Nanobody mutations against a PCI domain-containing protein

The target is a PCI domain-containing protein from leotiomyceta: MEQIKALNALEPFLALTKSATSPRAVIDLITRATAAPGTYIFTELLLTPQIQALSTGTPEQAAYLTLLEIFSYGTYIDYTSNPSLPTLSPAQTLKLRQLSFLTLAKILPT

The starting nanobody, numbered sequentially along its chain, is: DVQLQESGGGLVQAGGSLRLSCAASGSTINNNSVGWWRQAPGKEREFVARIPLSGIQLLADSVKGRFTISIDSAENTLALQMNRLKPEDTAVYYCFARNSDLYWGQGTQVTVSS

Modelled complex:
């Protein structure tokens, strides 16, 4: 099932995030996880203490947390409506458009 | 500026319950990402629970199933209901709110005796 595959594809990023010791490493992992092939369900990553710590960090750190929240529960329109968010790579843009379609079709659990 | 005041902390025996409250002034609590962090003696601050602007309730794995986070829009307060408390839940609990700026409460002590 796509949910099981997405959780499996996310597992290397979860492991790296749990061992991360700096906000820069966490931000890099958000970028890599949201661009990676096969990742579609991000809620387990989102709930890690390392990711949630961004909520009380710099405005840039909080922006990356908001970005991951959009990939977890939002749509491409949520991204384009917030000009303070980091610029997406082409791979991230494609992923978010794919996720937006799945979310609107109510295929994903978020 | 947003001002946050926690209340409801105290001493409780393991297995007991407490309800923390965080009263906000200077902003409507719904216009903020809000939540709770805690800090036990000798440990770093730890995420407990958060409600981002989306309204989704996020809880750390260590408290999932035992704690509930909620907003009372009429009272402009954030609540943390803590059930089945364990000694490891002993900490100072901090309310926070974030819009463009980050605001913290002063903290309320929760002590869980075994």
């Amino acid at each position: 099932m796509e949910q099981i595959k997405a959780l499996n594809a996310l597992e290397p990023f979860l492991a790296l995030t749990k061992s991360a010791t700096s906000p820069r490493a966490v931000i890099d992992l958000i970028t890599r996880a949201t661009a990676a092939p096969g990742t579609y369900i991000f809620t387990e990553l989102l709930l890690t203490p390392q990711i949630q710590a961004l909520s009380t960090g710099t405005p840039e750190q909080a922006a990356y947390l908001t970005l991951l929240e959009i990939f977890s529960y939002g749509t491409y329109i949520d991204y384009t409506s917030n000009p303070s968010l980091p610029t997406l790579s082409p791979a991230q843009t494609l992923k978010l458009r794919q996720l937006s379609f799945l979310t609107l079709a109510k295929i994903l659990p978020t | 500026d947003v001002q946050l005041q926690e209340s409801g902390g105290g001493l409780v025996q393991a297995g007991g319950s407490l309800r923390l409250s965080c009263a906000a002034s200077g902003s409507t609590i719904n216009n903020n990402s809000v939540g709770w962090w805690r800090q036990a003696p000798g440990k770093e601050r730890e995420f407990v629970a958060r409600i981002p602007l989306s309204g989704i309730q996020l809880l750390a794995d260590s408290v999932k199933g035992r704690f509930t986070i909620s907003i009372d829009s009429a009272e402009n307060t954030l609540a943390l209901q803590m059930n089945r408390l364990k000694p490891e839940d002993t900490a100072v609990y901090y309310c926070f709110a974030r819009n463009s700026d980050l605001y913290w409460g002063q903290g309320t002590q929760v002590t869980v005796s075994s």

All the structures and binding outcomes here are computed predictions, not measurements.

Trial 1. We begin with L102M, in CDR3, and the predicted verdict is stronger binding. The methionine rests against the target's Thr56, just as the leucine does, while the binder's Arg98 loses its contact with the target's Ala62. These contacts do not explain the gain, but Met102 enters the working design.

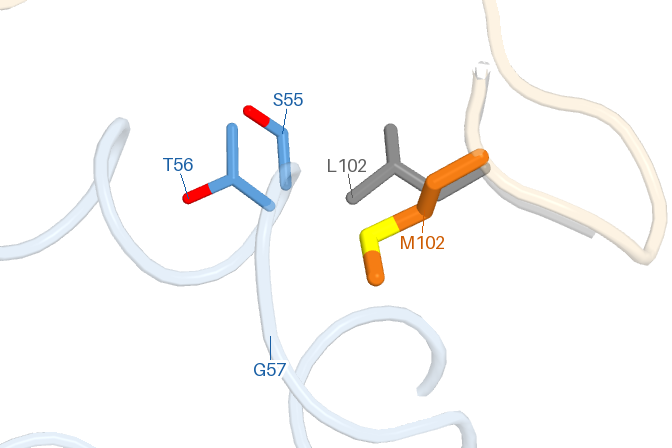
L102M beside the target's Ser55, Thr56 and Gly57, with the old side chain gray, the new one orange and target residues blue. Each close-up shows one of several predicted models, with close polar atoms joined by dashes; the text goes by what most predictions agree on, which may be fewer bonds.

Trial 2. The thing to know about S33E with S54K is that the pair is predicted to weaken binding greatly. In the working design, Ser33 in CDR1 has no lasting target contact, and Ser54 in CDR2 only grazes the target's Tyr73. The variant cannot be placed reliably on the target, so we cannot tell which new charge is responsible.

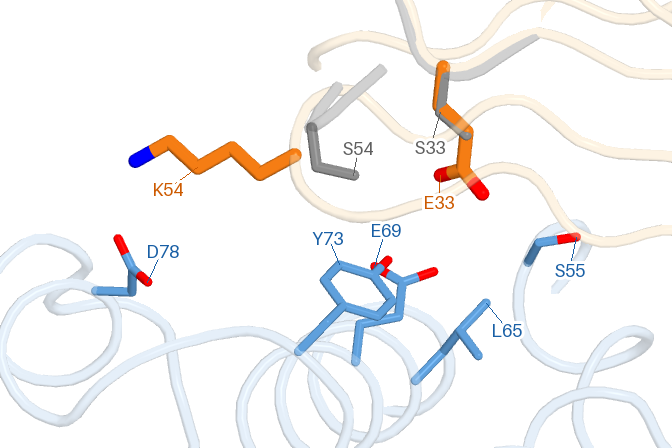
S54K and S33E overlaid on the earlier pose, near the target's Glu69, Tyr73 and Asp78.

Trial 3. For the variant with N30S, L59F and M102A, predicted affinity improves. Position 30 in CDR1 stays off the target, and position 59 in CDR2 brushes the target's Leu47 with either side chain. Ala102 gives up the contact with the target's Thr56, while the binder's Arg98 regains the target's Ala62. We cannot divide the credit, but a long side chain at 102 appears dispensable. All three mutations carry forward.

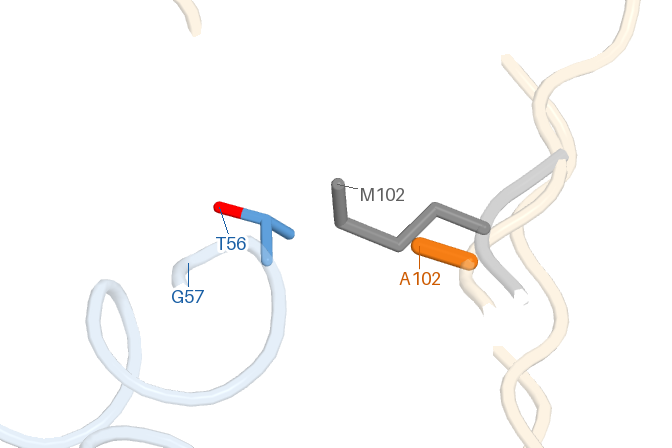
M102A beside the target's Thr56 and Gly57.

Trial 4. Next come P52N and R98I, and relative to the working design, predicted binding deteriorates sharply, with no trustworthy placement. The binder's Pro52 normally lies against the target's Glu69. Arg98, in CDR3, hydrogen-bonds to the backbone of the target's Ser55 and Gly57, where a helix gives way to a loop. Isoleucine's side chain cannot make those bonds, though either mutation could contribute to the loss.

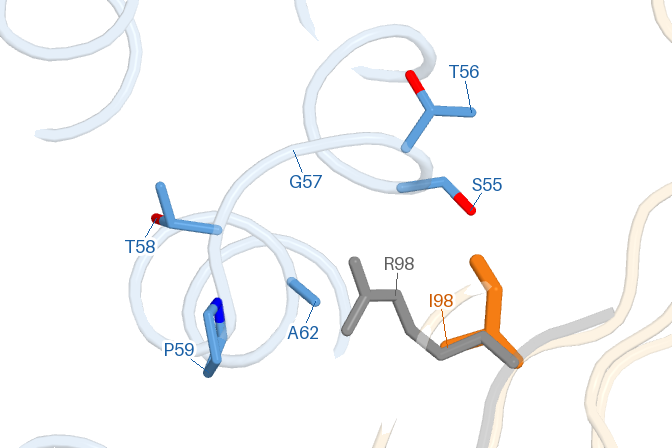
R98I overlaid on the earlier pose, with the target's Ser55 through Pro59 and Ala62.

Trial 5. With I56L and R98S in place, the target is predicted to be engaged far worse than by the working design, and the binding position becomes uncertain. The leucine reshapes a CDR2 side chain that leans on the target's Tyr73. Serine at 98 can donate a hydrogen bond, but it is probably too short to reach the backbone that arginine holds.

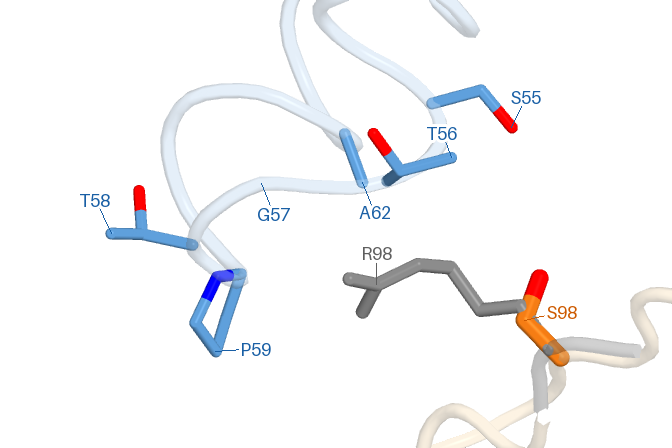
R98S overlaid on the earlier pose, near the target's Ser55, Gly57 and Ala62.

Trial 6. The mutant carrying S54Y and R98M is classed as strongly affinity-reducing in the prediction, and its arrangement on the target is unresolved. Tyrosine adds bulk where the binder's Ser54 skims the target's Tyr73. Methionine keeps much of arginine's length without its hydrogen-bond donors, which suggests that reach alone is insufficient, although the tyrosine clouds that reading.

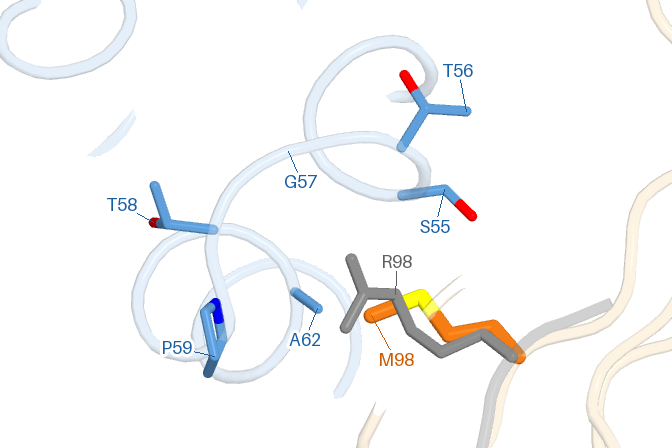
R98M overlaid on the earlier pose, with the target's Ser55 through Pro59 and Ala62.

Trial 7. Take L58F, F59I and F96L together, and the predicted verdict is much weaker binding. In CDR2, Phe58 keeps the leucine's contacts with the target's Leu46 and Leu47 and adds its Gln52, while Ile59 slips away from Leu47. In CDR3, Leu96 keeps the target's Thr56 but loses its Ser55, which the binder's Arg98 now lies against. The ring at 58 may fit poorly despite touching more, but no mutation is isolated.

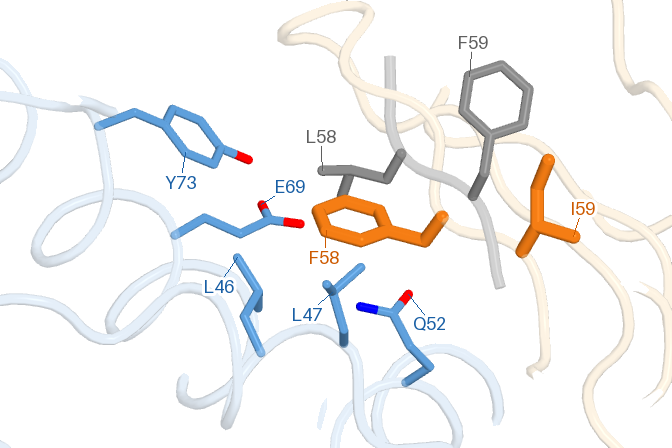
L58F and F59I near the target's Leu46, Leu47 and Gln52.

Trial 8. What to know about P52A, on its own, is that it greatly weakens the predicted interaction. The binder's proline sits against the target's Glu69, whereas the smaller alanine hardly reaches it. Proline also restrains the backbone, so in this setting the mutation may cost both packing and CDR2 rigidity.

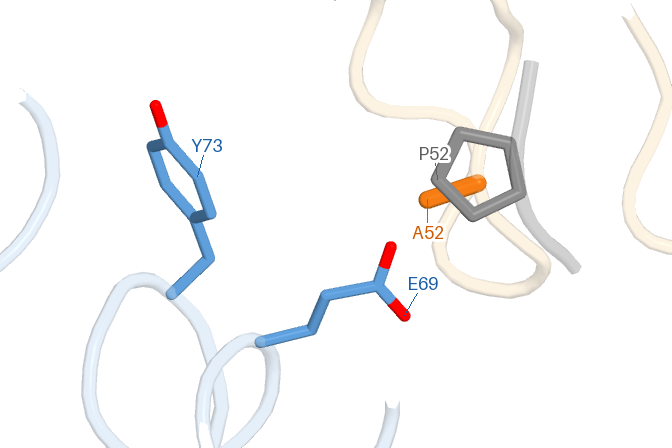
P52A beside the target's Glu69 and Tyr73.

Trial 9. For the F59V, F96V and R98S variant, predicted affinity declines steeply, and no dependable complex emerges. All three side chains shrink. The binder gives up the ring near the target's Leu47, the ring covering its Ser55 and Thr56, and the arginine that grips the adjoining backbone. Any of these losses could matter.

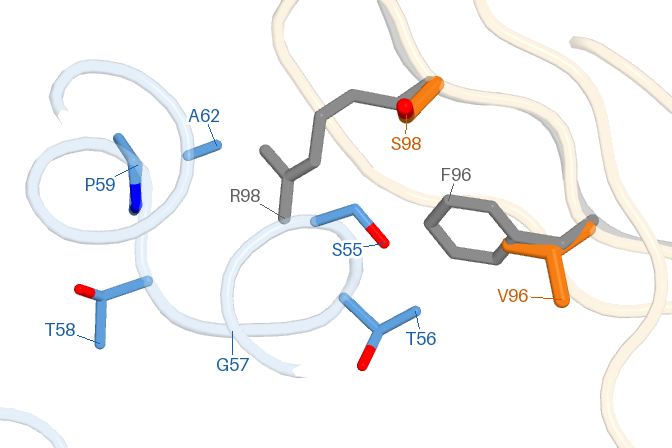
R98S and F96V near the target's Ser55, Thr56, Gly57 and Ala62.

Trial 10. Now consider F96Q with R98I, where computed binding falls far below the working design and the placement is again doubtful. A polar amide replaces the ring on the target's Ser55 and Thr56, and a hydrocarbon replaces the hydrogen-bond donor next to it. This plausibly reverses the chemistry that suits each spot.

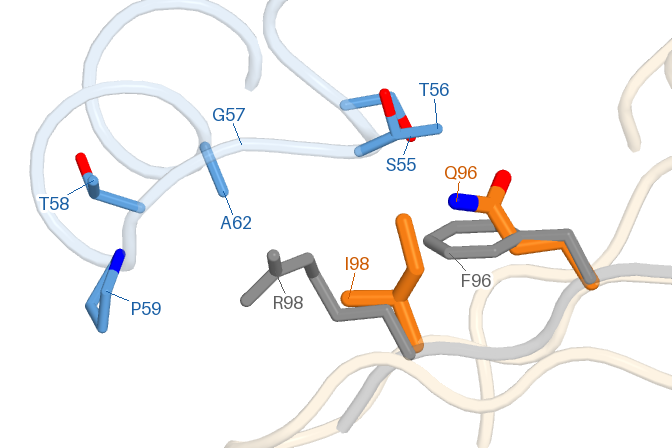
R98I and F96Q overlaid on the earlier pose, near the target's Ser55, Thr56 and Gly57.

Trial 11. With P52H alone, the target is expected to be held much less well, and the model offers no clear binding position. Histidine may crowd the space where the binder's proline meets the target's Glu69. Since both a smaller and a larger residue fare badly here, proline's particular shape seems to matter in the current loop.

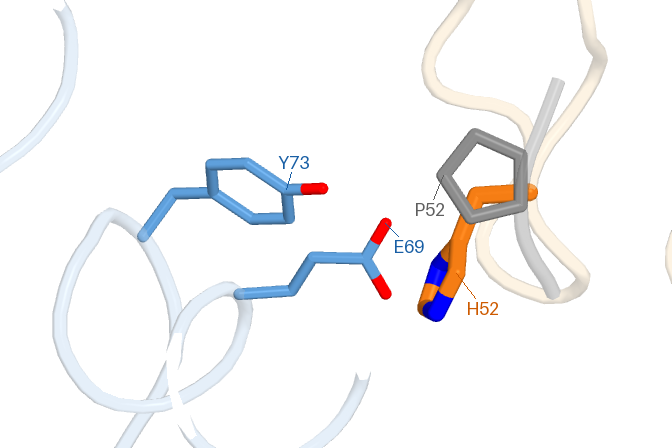
P52H beside the target's Glu69 and Tyr73.

Trial 12. We pair L58F with F96S, and the prediction classes the mutant as heavily affinity-reducing, without a reliable fit. The binder's leucine against the target's Leu46 and Leu47 becomes bulkier, while serine offers little to cover the target's Ser55 and Thr56. Two separate packing sites change at once, so the blame stays undivided.

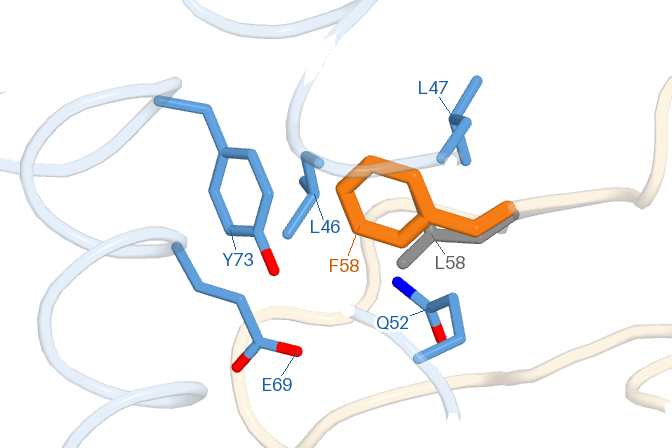
L58F overlaid on the earlier pose, near the target's Leu46, Leu47 and Gln52.

Trial 13. Here P52A is combined with S54K, and the predicted verdict is stronger binding. The binder's Lys54 lies along the target's Tyr73 and forms a salt bridge with its Asp78, well beyond serine's reach. Ala52 only brushes the target's Glu69 and Tyr73, but the binder's Leu53 now packs against the target's Glu69 and Ile70 and makes a backbone hydrogen bond to Glu69.

Recall that P52A alone is predicted to be very damaging, so the lysine changes its effect. Perhaps removing proline lets CDR2 settle differently, which pays off only when a charge anchors the loop. Both mutations join the working design.

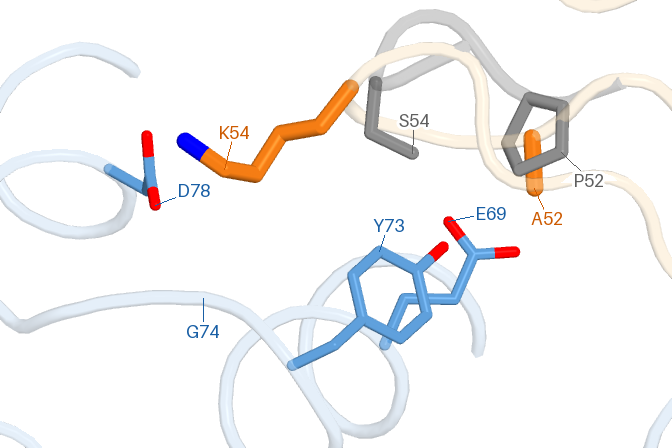
S54K and P52A with the target's Glu69, Tyr73, Gly74 and Asp78.

Trial 14. The point about L58K with F96V is that they severely weaken the predicted interaction, leaving the complex ill-defined. Lysine brings a charge to the target's greasy Leu46 and Leu47, and valine offers less surface than phenylalanine to its Ser55 and Thr56. Either could be costly.

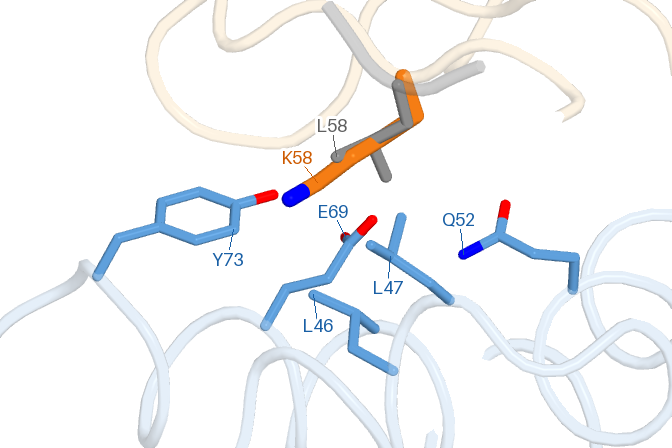
L58K near the target's Leu46, Leu47 and Gln52.

Trial 15. For the F59L and F96L variant, predicted affinity holds about steady. The binder's Leu59 grazes the target's Leu47 as the phenylalanine does. Leu96 keeps the target's Ser55 but loses its Thr56, and the binder's Arg50 stops packing against that serine. Neither ring seems essential in this background, which hints that F96L is not the main problem in trial 7. The working design keeps both phenylalanines.

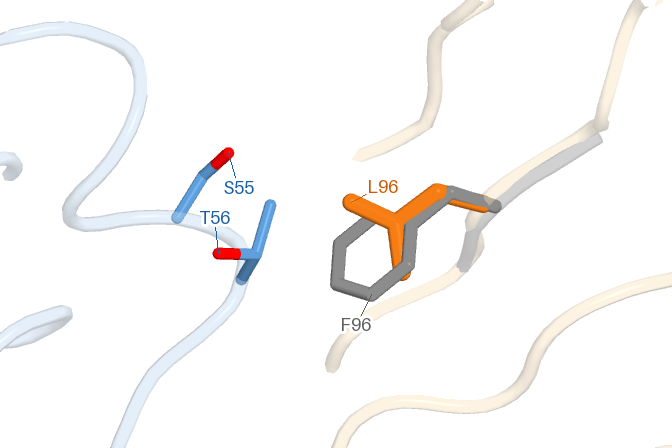
F96L beside the target's Ser55 and Thr56.

Trial 16. We turn to R50Y, I56E and R98K, and against the working design, modelled binding drops drastically, with no credible placement. Tyrosine cannot reproduce the salt bridge from Arg50, in CDR2, to the target's Glu69, and it may also disrupt the hydrogen bond to the target's Gln52. Glutamate puts a negative charge by the target's Tyr73, on an already acidic surface. Lysine keeps the charge at 98 but lacks arginine's broad array of donors. We cannot separate these effects.

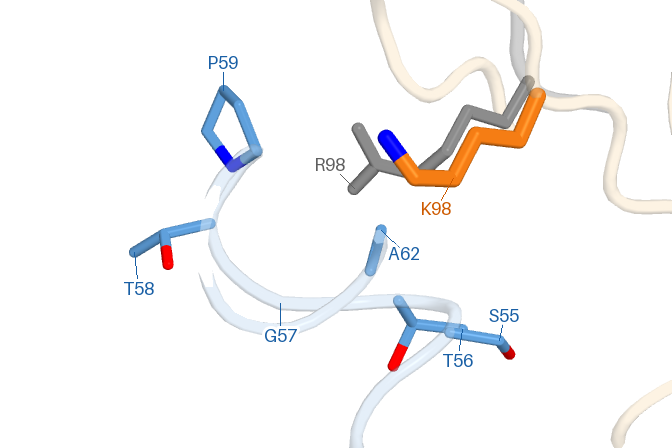
R98K overlaid on the earlier pose, near the target's Ser55, Gly57 and Ala62.

Trial 17. With G55R and D101G in place, the target is predicted to be engaged better than by the working design. Where glycine has no lasting contact, Arg55 in CDR2 hydrogen-bonds to the backbone of the target's Tyr73 and takes over the salt bridge to its Asp78 from the binder's Lys54. The binder's Leu53 loses backbone hydrogen bonds to the target's Glu69 and Tyr73. In exchange, the binder's Arg50 gains a hydrogen bond to the target's Ser55, Ala52 settles against Glu69, and Leu58 reaches Tyr73.

Position 101, in CDR3, stays off the target before and after. The arginine is therefore the more visible explanation, but it is not tested alone. Both mutations are kept.

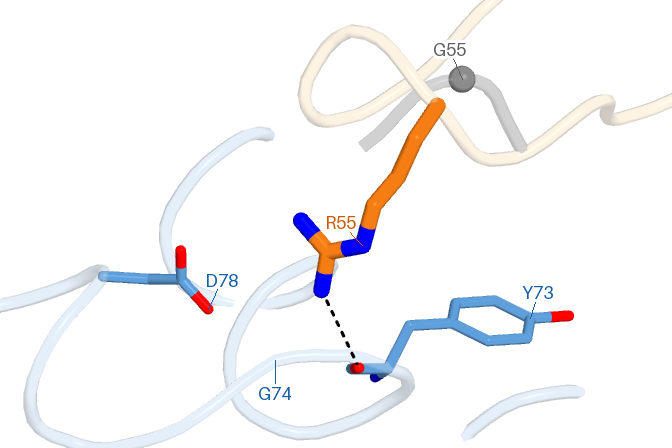
G55R with the target's Tyr73, Gly74 and Asp78.

That last variant is the best overall. It carries N30S, P52A, S54K, G55R, L59F, D101G and L102A, and it is predicted to bind far better than the starting nanobody, with a confidently modelled interface.

Its sequence is: DVQLQESGGGLVQAGGSLRLSCAASGSTISNNSVGWWRQAPGKEREFVARIALKRIQLFADSVKGRFTISIDSAENTLALQMNRLKPEDTAVYYCFARNSGAYWGQGTQVTVSS

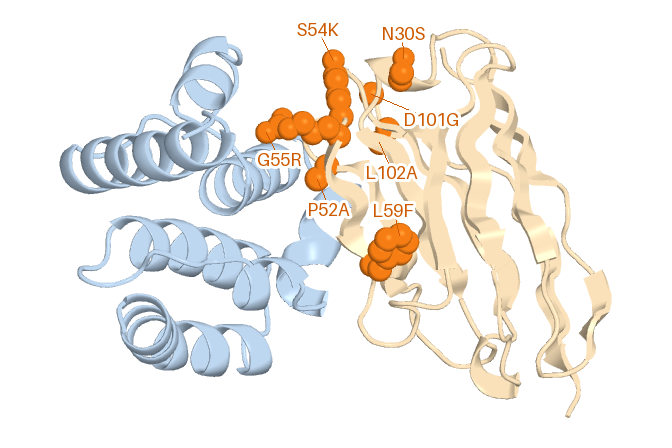
The final complex, with the target pale blue, the binder pale orange and the side chains that differ from the start as orange spheres.

So what does this target want? The predictions favor positive side chains facing its acidic residues: the binder's Arg50 for Glu69, and a long basic residue at 54 or 55 for Asp78. They also favor arginine at 98, donating hydrogen bonds to the backbone of the target's Ser55 and Gly57. Every variant lacking it fares far worse, though each carries other mutations too.

Around these polar anchors, the predictions favor hydrophobic packing. The binder's Leu53, Ile56 and Leu58 gather around the target's Tyr73, with Leu53 also meeting Ile70 and Leu58 covering Leu46 and Leu47. Position 96 suits phenylalanine, or leucine in the improved background, against the target's Ser55. In the framework, Trp37 and Trp104 meet the target's Thr56 and Phe47 meets its Gln52, although none of these is varied.

The predictions argue against charge or extra bulk at 58, small or polar residues at 96, and the loss of the anchoring arginines, all on evidence from combined mutations. They also argue against replacing the binder's Pro52 by itself, since alanine is favored there only once Lys54 accompanies it.